How does a binder grip a surface where charged side chains sit beside exposed backbone and a few hydrophobic groups? Polar atoms give up water when they are buried and need partners in return, while nonpolar patches need a close fit. This site on an acyl-CoA thioesterase from a Clostridiales bacterium poses that problem to a nanobody.

Target sequence: MFVSETRIHVRYADTDRMGIAHHSNYAVWFEEARTEFMAGLGYSYGRVEDEGVLLPLTDLCCSFKKPARYEQTLVVRVKAVRATCVRLRFHYEVVDAADNALVATGTTDHAWTDRALRPVNVMKLRPEIYRALKDCMREEA

Starting nanobody: DVQLQESGGGLVQAGGSLRLSCAASGSLSDFKAVGWWRQAPGKEREFVARITRNGETKLADSVKGRFTISIDSAENTLALQMNRLKPEDTAVYYCFAINYYDYWGQGTQVTVSS

In silico complex, binder last:
Amino acid sequence: MFVSETRIHVRYADTDRMGIAHHSNYAVWFEEARTEFMAGLGYSYGRVEDEGVLLPLTDLCCSFKKPARYEQTLVVRVKAVRATCVRLRFHYEVVDAADNALVATGTTDHAWTDRALRPVNVMKLRPEIYRALKDCMREEA
Amino acid sequence: DVQLQESGGGLVQAGGSLRLSCAASGSLSDFKAVGWWRQAPGKEREFVARITRNGETKLADSVKGRFTISIDSAENTLALQMNRLKPEDTAVYYCFAINYYDYWGQGTQVTVSS
Repeated sequence: MFVSETRIHVRYADTDRMGIAHHSNYAVWFEEARTEFMAGLGYSYGRVEDEGVLLPLTDLCCSFKKPARYEQTLVVRVKAVRATCVRLRFHYEVVDAADNALVATGTTDHAWTDRALRPVNVMKLRPEIYRALKDCMREEA
Repeated sequence: DVQLQESGGGLVQAGGSLRLSCAASGSLSDFKAVGWWRQAPGKEREFVARITRNGETKLADSVKGRFTISIDSAENTLALQMNRLKPEDTAVYYCFAINYYDYWGQGTQVTVSS
């Protein structure tokens, strides 16, 4: 199973006056991590979208375990946990790079669509992407 | 605008080796992943290998144990060492680099004679 890791540096601009990152940042950090995940499969988000296949978000969940603080370095770990011909779900773990302590967990659910946001069957349209996703979800010894 | 240039392709006998290189106009460390795809005549483009900015490597099953991907940070070059080449490895090999969009080289021909 492929797990992508993205390093995020918590900037002052991400935080409130107490130096704690606002929860909305997790959506942005998850998106950056998804982009890195797709690059790890050999696919660019931008080209896939330019070729007419989009992956809009349908649901986002985040569970906060510890605050993220200014100047902290986080590692966002991403894996695909469900892939069908029309849907994709990612799972996220956010840890402190210094001690691997769990900071947050989350999931995002997505639908494959065309540019008009109409559902499409990715197995028919882009079978190589579908196969790459299914392959990265297989367990390895 | 990122430019990628492949080198090291050529004709080699089956069982032989080649080393492909890819030079980039910008730092390779700025990309989420860099690697190689190939396309044989009449076939779809096929993933070969990539290395992430974290140093994780992935190779296609068809080349595992024979090909090695690496980055030379000092020279800012991506390399693909290809050993025990087979006629089935004959293709144009493309260097690629990915951020939000992807960037591709012009390709270099590798021909493996039987």

All structures and outcomes here are computed predictions, untested by experiment. Residues are numbered sequentially along each chain, without an antibody numbering scheme. Each mutant is made from, and compared with, the best design so far, called the parent sequence.

## Mutant 1: positions 50, 58 and 102

The nanobody's Arg50 changes to His and Lys58 to Thr in CDR2, and Asp102 to Tyr in CDR3. The starting design has no reliable pose, so their contacts are unknown. Predicted binding is weaker. The mutant's placement is also uncertain, leaving no structural explanation.

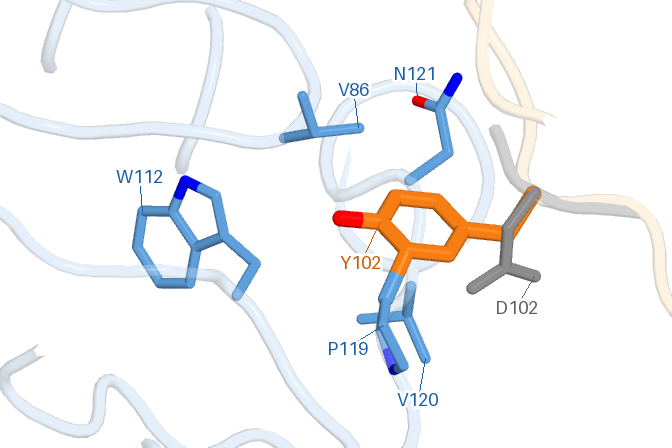
Asp102 to Tyr, with the old binder laid onto the new pose, shows the old side chain in gray, the new in orange, and target Val86, Trp112 and Pro119 in blue. Dashes in these pictures mark polar contacts in a single prediction; the text counts only contacts that most of the models share.

## Mutant 2: position 58

Lys58, still without known partners, changes to Leu. Predicted affinity decreases. Neither design docks convincingly enough to show why.

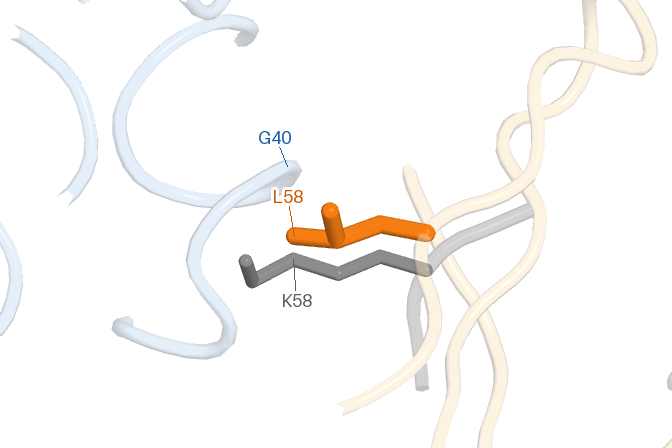
Lys58 to Leu, with target Gly40.

## Mutant 3: position 101

In CDR3, Tyr101, whose contacts are likewise unknown, changes to Asn. Binding is predicted to be weaker. The pose stays unresolved, and the starting design remains the parent sequence.

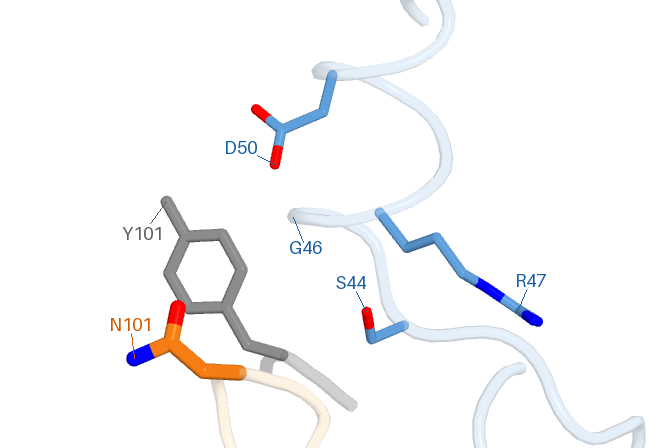
Tyr101 to Asn, with target Ser44, Gly46, Arg47 and Asp50.

## Mutant 4: positions 32, 50 and 54

Three residues with no established contacts change together: Lys32 to Tyr in CDR1, and Arg50 to Thr and Asn54 to Ser in CDR2. Predicted binding is far stronger, and this becomes the parent sequence.

A credible pose emerges. Tyr32 lies against the target's helical residues Glu32, Thr35, Glu36 and Ala39. Thr50 hydrogen-bonds to the backbone of target Gly40, and Ser54 grazes target Glu5. Shorter CDR2 side chains may allow a closer approach, but this mutant alone cannot apportion the credit.

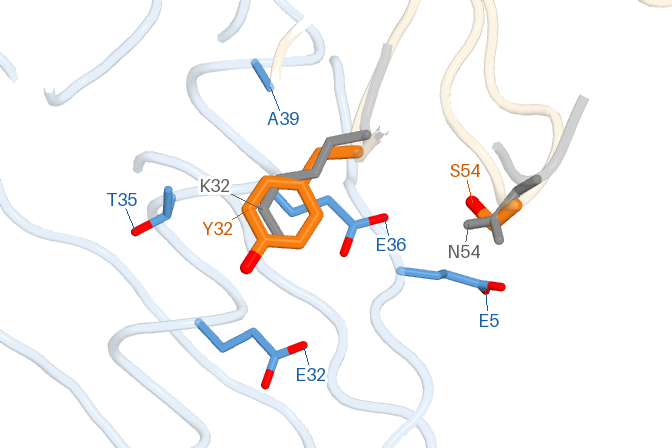
Lys32 to Tyr and Asn54 to Ser, with target Glu5, Glu32, Thr35, Glu36 and Ala39.

## Mutant 5: position 32

Tyr32, resting on that helix, reverts to Lys. Predicted affinity is about the same, and the parent sequence keeps Tyr. Lysine still reaches target Thr35 and Glu36, while other contacts shift. The previous gain therefore probably owes more to position 50, 54 or both.

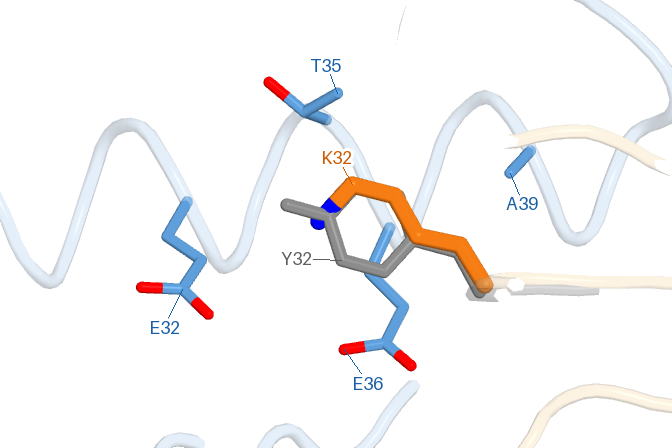
Tyr32 to Lys, with target Glu32, Thr35, Glu36 and Ala39.

## Mutant 6: position 32

Tyr32 to Arg puts a positive charge where the ring touches target Glu32 and Glu36. Predicted binding hardly changes, so Tyr stays. Arginine forms a salt bridge with Glu36, but the binder's Tyr100 loses backbone hydrogen bonds. These effects may cancel, and exposed salt bridges often add little.

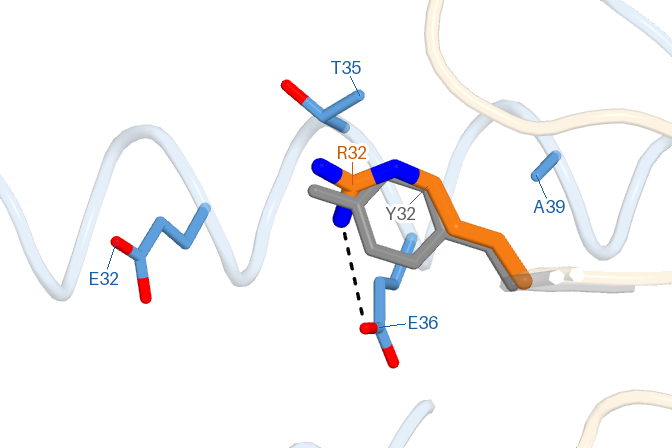
Tyr32 to Arg, with target Glu32, Thr35, Glu36 and Ala39.

## Mutant 7: position 58

Lys58, which touches target Leu41, changes to Tyr. Predicted affinity increases, and the substitution is carried forward. The ring contacts target Phe2, Leu41 and Cys136, and the tyrosine hydrogen-bonds to the Cys136 backbone. The binder's framework Phe47 also meets Leu41. An aromatic ring probably covers this hydrophobic patch better than a flexible, charged chain.

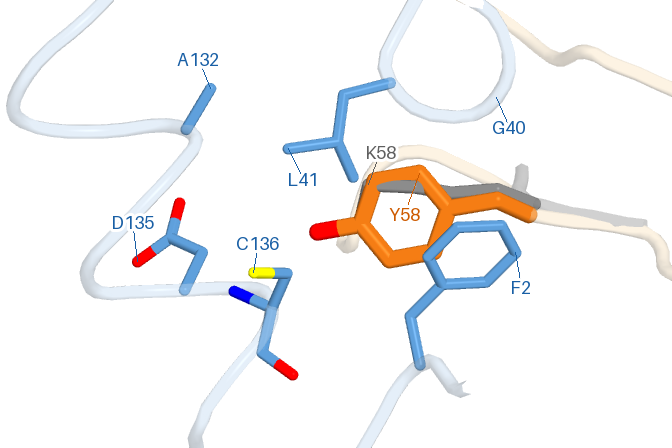
Lys58 to Tyr, with target Phe2, Leu41 and Cys136.

## Mutant 8: position 50

Thr50, nestled against target Gly40 and bonded to its backbone, reverts to Arg. Predicted binding weakens. Arginine keeps the hydrogen bond and reaches target Leu41 and Gly42, but the binder's Ala33, Trp37 and Phe47 lose packing. Its bulk may hold the surfaces apart, suggesting that Thr50 contributes to the gain in mutant 4.

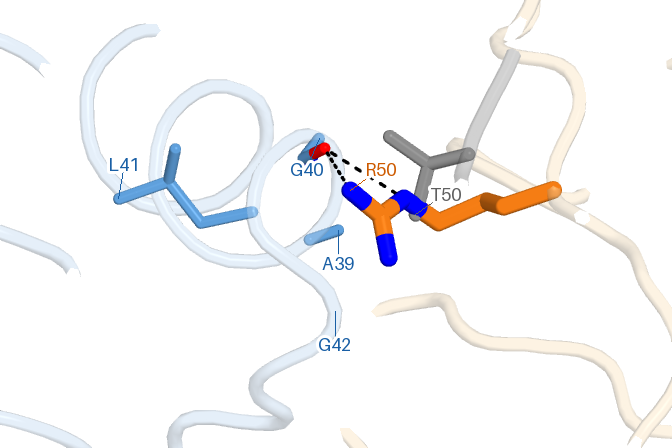
Thr50 to Arg, with target Ala39, Gly40, Leu41 and Gly42.

## Mutant 9: positions 33, 100 and 102

The substitutions are Ala33 to Val, Tyr100 to Ser and Asp102 to Tyr. Ala33, in CDR1, touches target Ala39. Tyr100 lies on target Tyr45 and Gly46 and hydrogen-bonds to Ser44, Gly46 and Glu49, while Asp102 forms a salt bridge with target Arg47.

Predicted affinity decreases sharply, and no dependable pose remains. Crowding at position 33, loss of the ring at 100 or loss of the salt bridge could each contribute.

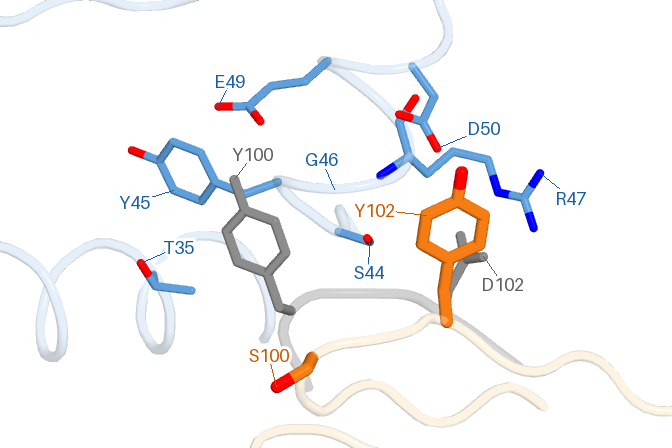
Tyr100 to Ser and Asp102 to Tyr, laid onto the earlier pose, with target Tyr45, Gly46, Arg47 and Glu49.

## Mutant 10: position 98

Ile98 to Ser replaces a CDR3 residue that fits against target Ala39, Gly42, Tyr43 and Ser44. Predicted binding is far weaker. Serine only brushes Ala39 and Ser44. This lone substitution suggests that isoleucine's nonpolar bulk fills a central space that a small polar group cannot.

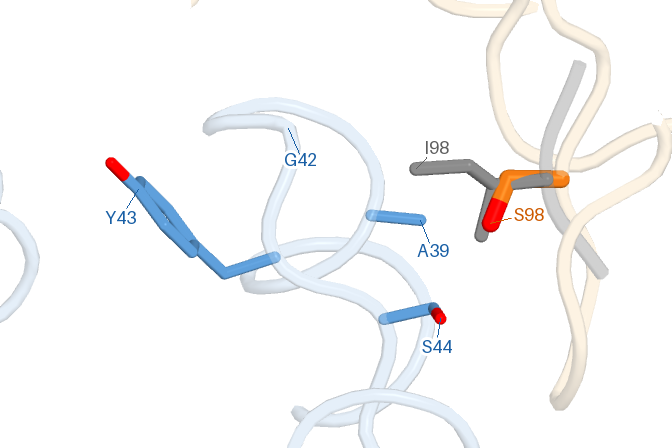
Ile98 to Ser, with target Ala39, Gly42, Tyr43 and Ser44.

## Mutant 11: positions 56, 98 and 101

Glu56 changes to Asp, Ile98 to Trp and Tyr101 to His. Glu56, in CDR2, sits against target Glu5, Ile98 occupies its central niche, and Tyr101 touches target Gly46. Predicted affinity falls steeply, and the nanobody can no longer be placed reliably. Tryptophan may be too large, although its effect cannot be separated from the others.

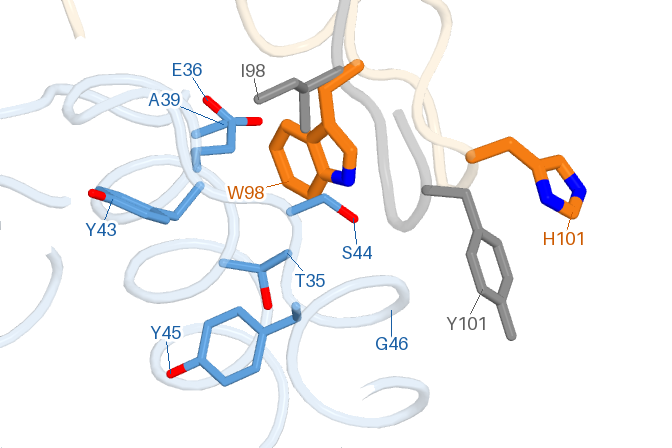
Ile98 to Trp and Tyr101 to His, laid onto the earlier pose, with target Ala39, Tyr43, Ser44 and Gly46.

## Mutant 12: positions 56, 58 and 101

Glu56 to Arg, Tyr58 to Phe and Tyr101 to Asn alter residues facing the target's Glu5, hydrophobic patch and Gly46, respectively. Predicted binding is essentially unchanged, and none is kept.

Arg56 forms a salt bridge with Glu5, Phe58 covers the patch without the hydrogen bond, and Asn101 scarcely reaches target Ser44. Gains may offset losses, or each substitution may matter little.

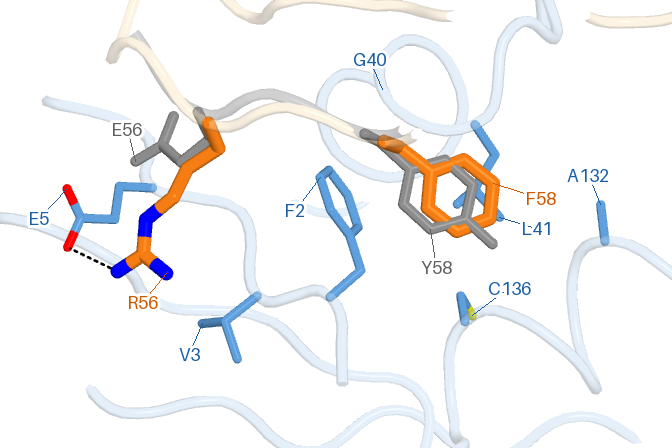
Tyr58 to Phe and Glu56 to Arg, with target Phe2, Glu5, Leu41 and Cys136.

## Mutant 13: position 32

Tyr32, now touching target Thr35 and Glu36, changes to Phe. Predicted affinity holds steady, and the parent sequence stands. Phenylalanine keeps both contacts and adds target Ala39, so the hydroxyl appears dispensable.

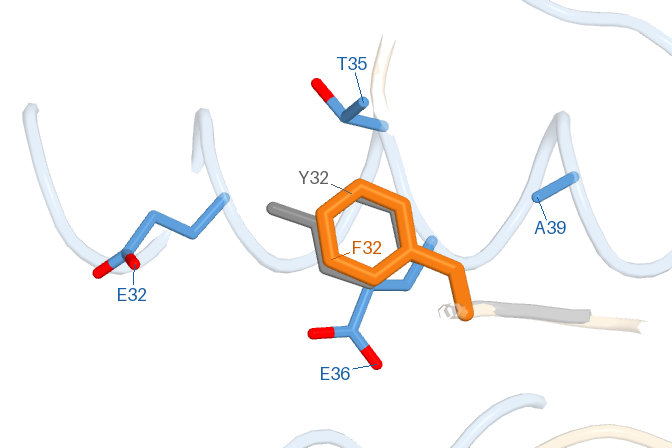
Tyr32 to Phe, with target Thr35, Glu36 and Ala39.

## Mutant 14: position 58

Tyr58, which spans target Phe2, Leu41 and Cys136, changes to Gln. The result is weaker predicted binding. Glutamine retains only the Phe2 contact and loses the hydrogen bond, supporting the idea that this patch prefers a ring.

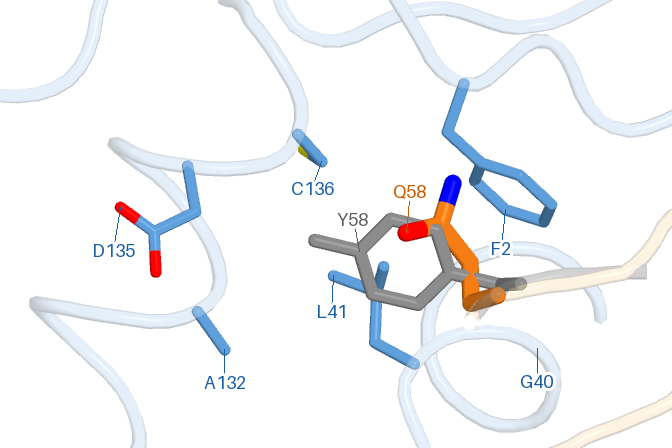
Tyr58 to Gln, with target Phe2, Leu41 and Cys136.

## Mutant 15: positions 33, 54 and 102

Ala33 changes to Gly, Ser54 to Met and Asp102 to Ile. In the parent sequence, these respectively touch target Ala39, hydrogen-bond to the Glu5 backbone and pair with Arg47. Predicted binding is much weaker, with no trustworthy pose. Asp102 is also replaced in mutant 9, hinting that its charge matters, but so is Ala33, and neither is tested alone.

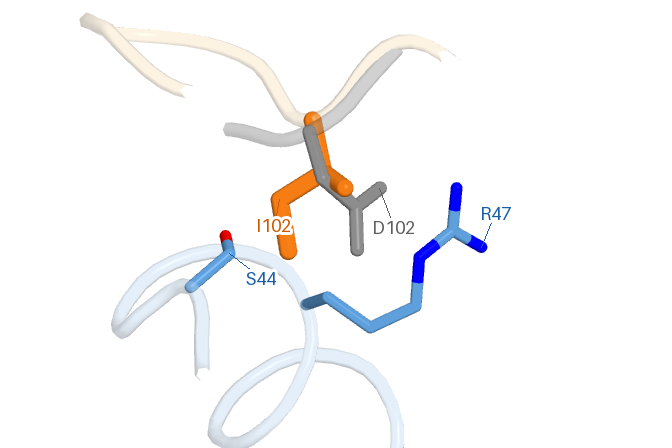
Asp102 to Ile, laid onto the earlier pose, with target Ser44 and Arg47.

## Mutant 16: position 56

Glu56, whose negative charge lies near that of target Glu5, changes to Ile. Predicted affinity increases, giving a new parent sequence. Isoleucine keeps the Glu5 contact and extends to target Phe2. Relief of repulsion and added nonpolar packing may both help. Arg56 also removes the like charge in mutant 12 without a net gain, which points toward packing, though the accompanying substitutions cloud that comparison.

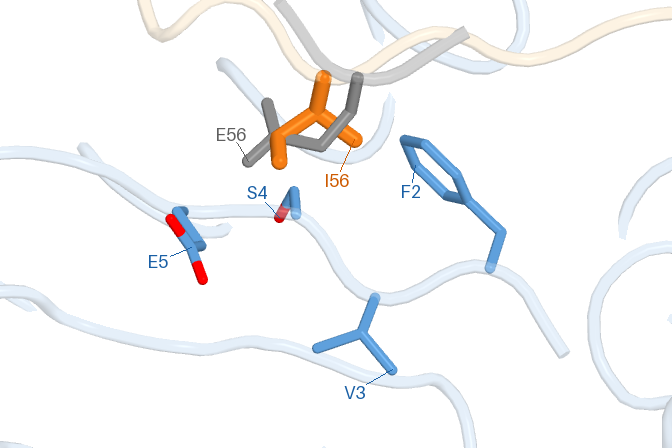
Glu56 to Ile, with target Phe2, Val3, Ser4 and Glu5.

## Mutant 17: position 101

Tyr101, now against target Gly46 and Asp50, changes to Phe. Predicted binding is comparable, and Tyr is retained. The ring still meets Gly46, so the hydroxyl and the lost Asp50 contact seem to add little.

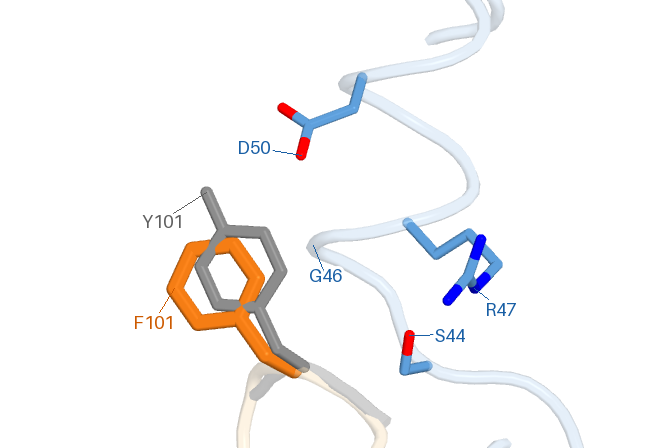
Tyr101 to Phe, with target Gly46 and Asp50.

## Mutant 18: position 32

Tyr32, here contacting target Glu32, Thr35 and Glu36, changes to Leu. Predicted affinity stays level, and the substitution is not adopted. Leucine keeps Thr35 and Glu36, while the binder's Arg53 loses its salt bridge to target Glu32. Neither the ring nor that bridge appears essential.

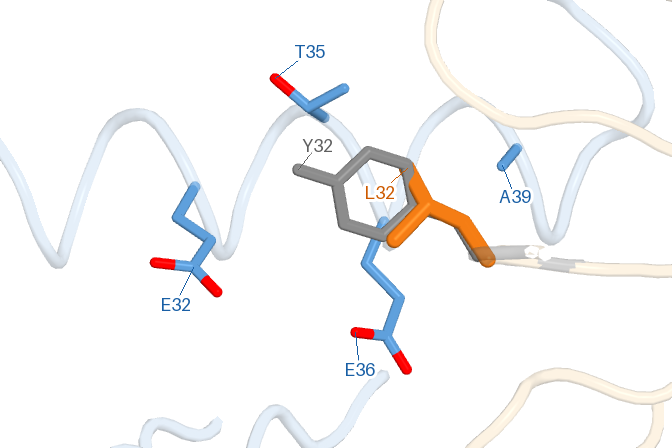
Tyr32 to Leu, with target Glu32, Thr35 and Glu36.

## What the predictions favor

The best design is mutant 16, with far stronger predicted binding than the start. It carries Lys32 to Tyr, Arg50 to Thr, Asn54 to Ser, Glu56 to Ile and Lys58 to Tyr.

Final sequence: DVQLQESGGGLVQAGGSLRLSCAASGSLSDFYAVGWWRQAPGKEREFVATITRSGITYLADSVKGRFTISIDSAENTLALQMNRLKPEDTAVYYCFAINYYDYWGQGTQVTVSS

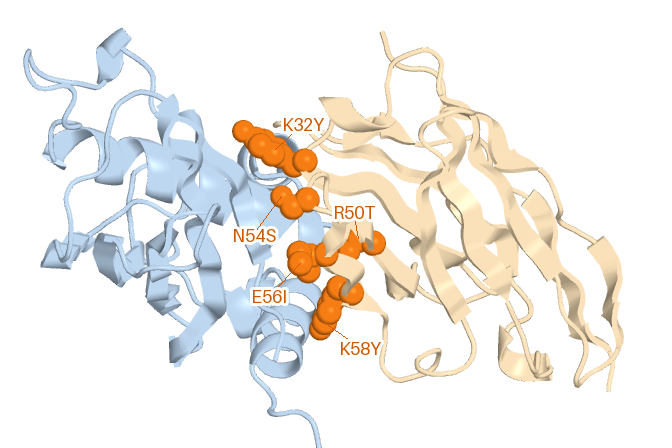
The final complex, with the target in pale blue, the binder in pale orange and side chains that differ from the start as orange spheres.

The predictions favor a close fit around the target's stretch from Ala39 to Ser44, with nonpolar Ile at binder position 98 and compact Thr at 50. They also favor covering the target's Phe2, Leu41 and Cys136 patch with an aromatic residue at 58, flanked by a hydrophobic one at 56. The binder's Ala33, Ser54, Tyr100 and Asp102 are prudent to keep, although the evidence comes only from combined substitutions.

Position 32 accepts aromatic, aliphatic and positive side chains, and 101 does not need its hydroxyl. The choices to avoid are Ser and possibly Trp at 98, Arg at 50, Lys or Gln at 58, and an acid at 56 facing target Glu5. At this site, gains in predicted affinity follow well-fitted packing more than added salt bridges.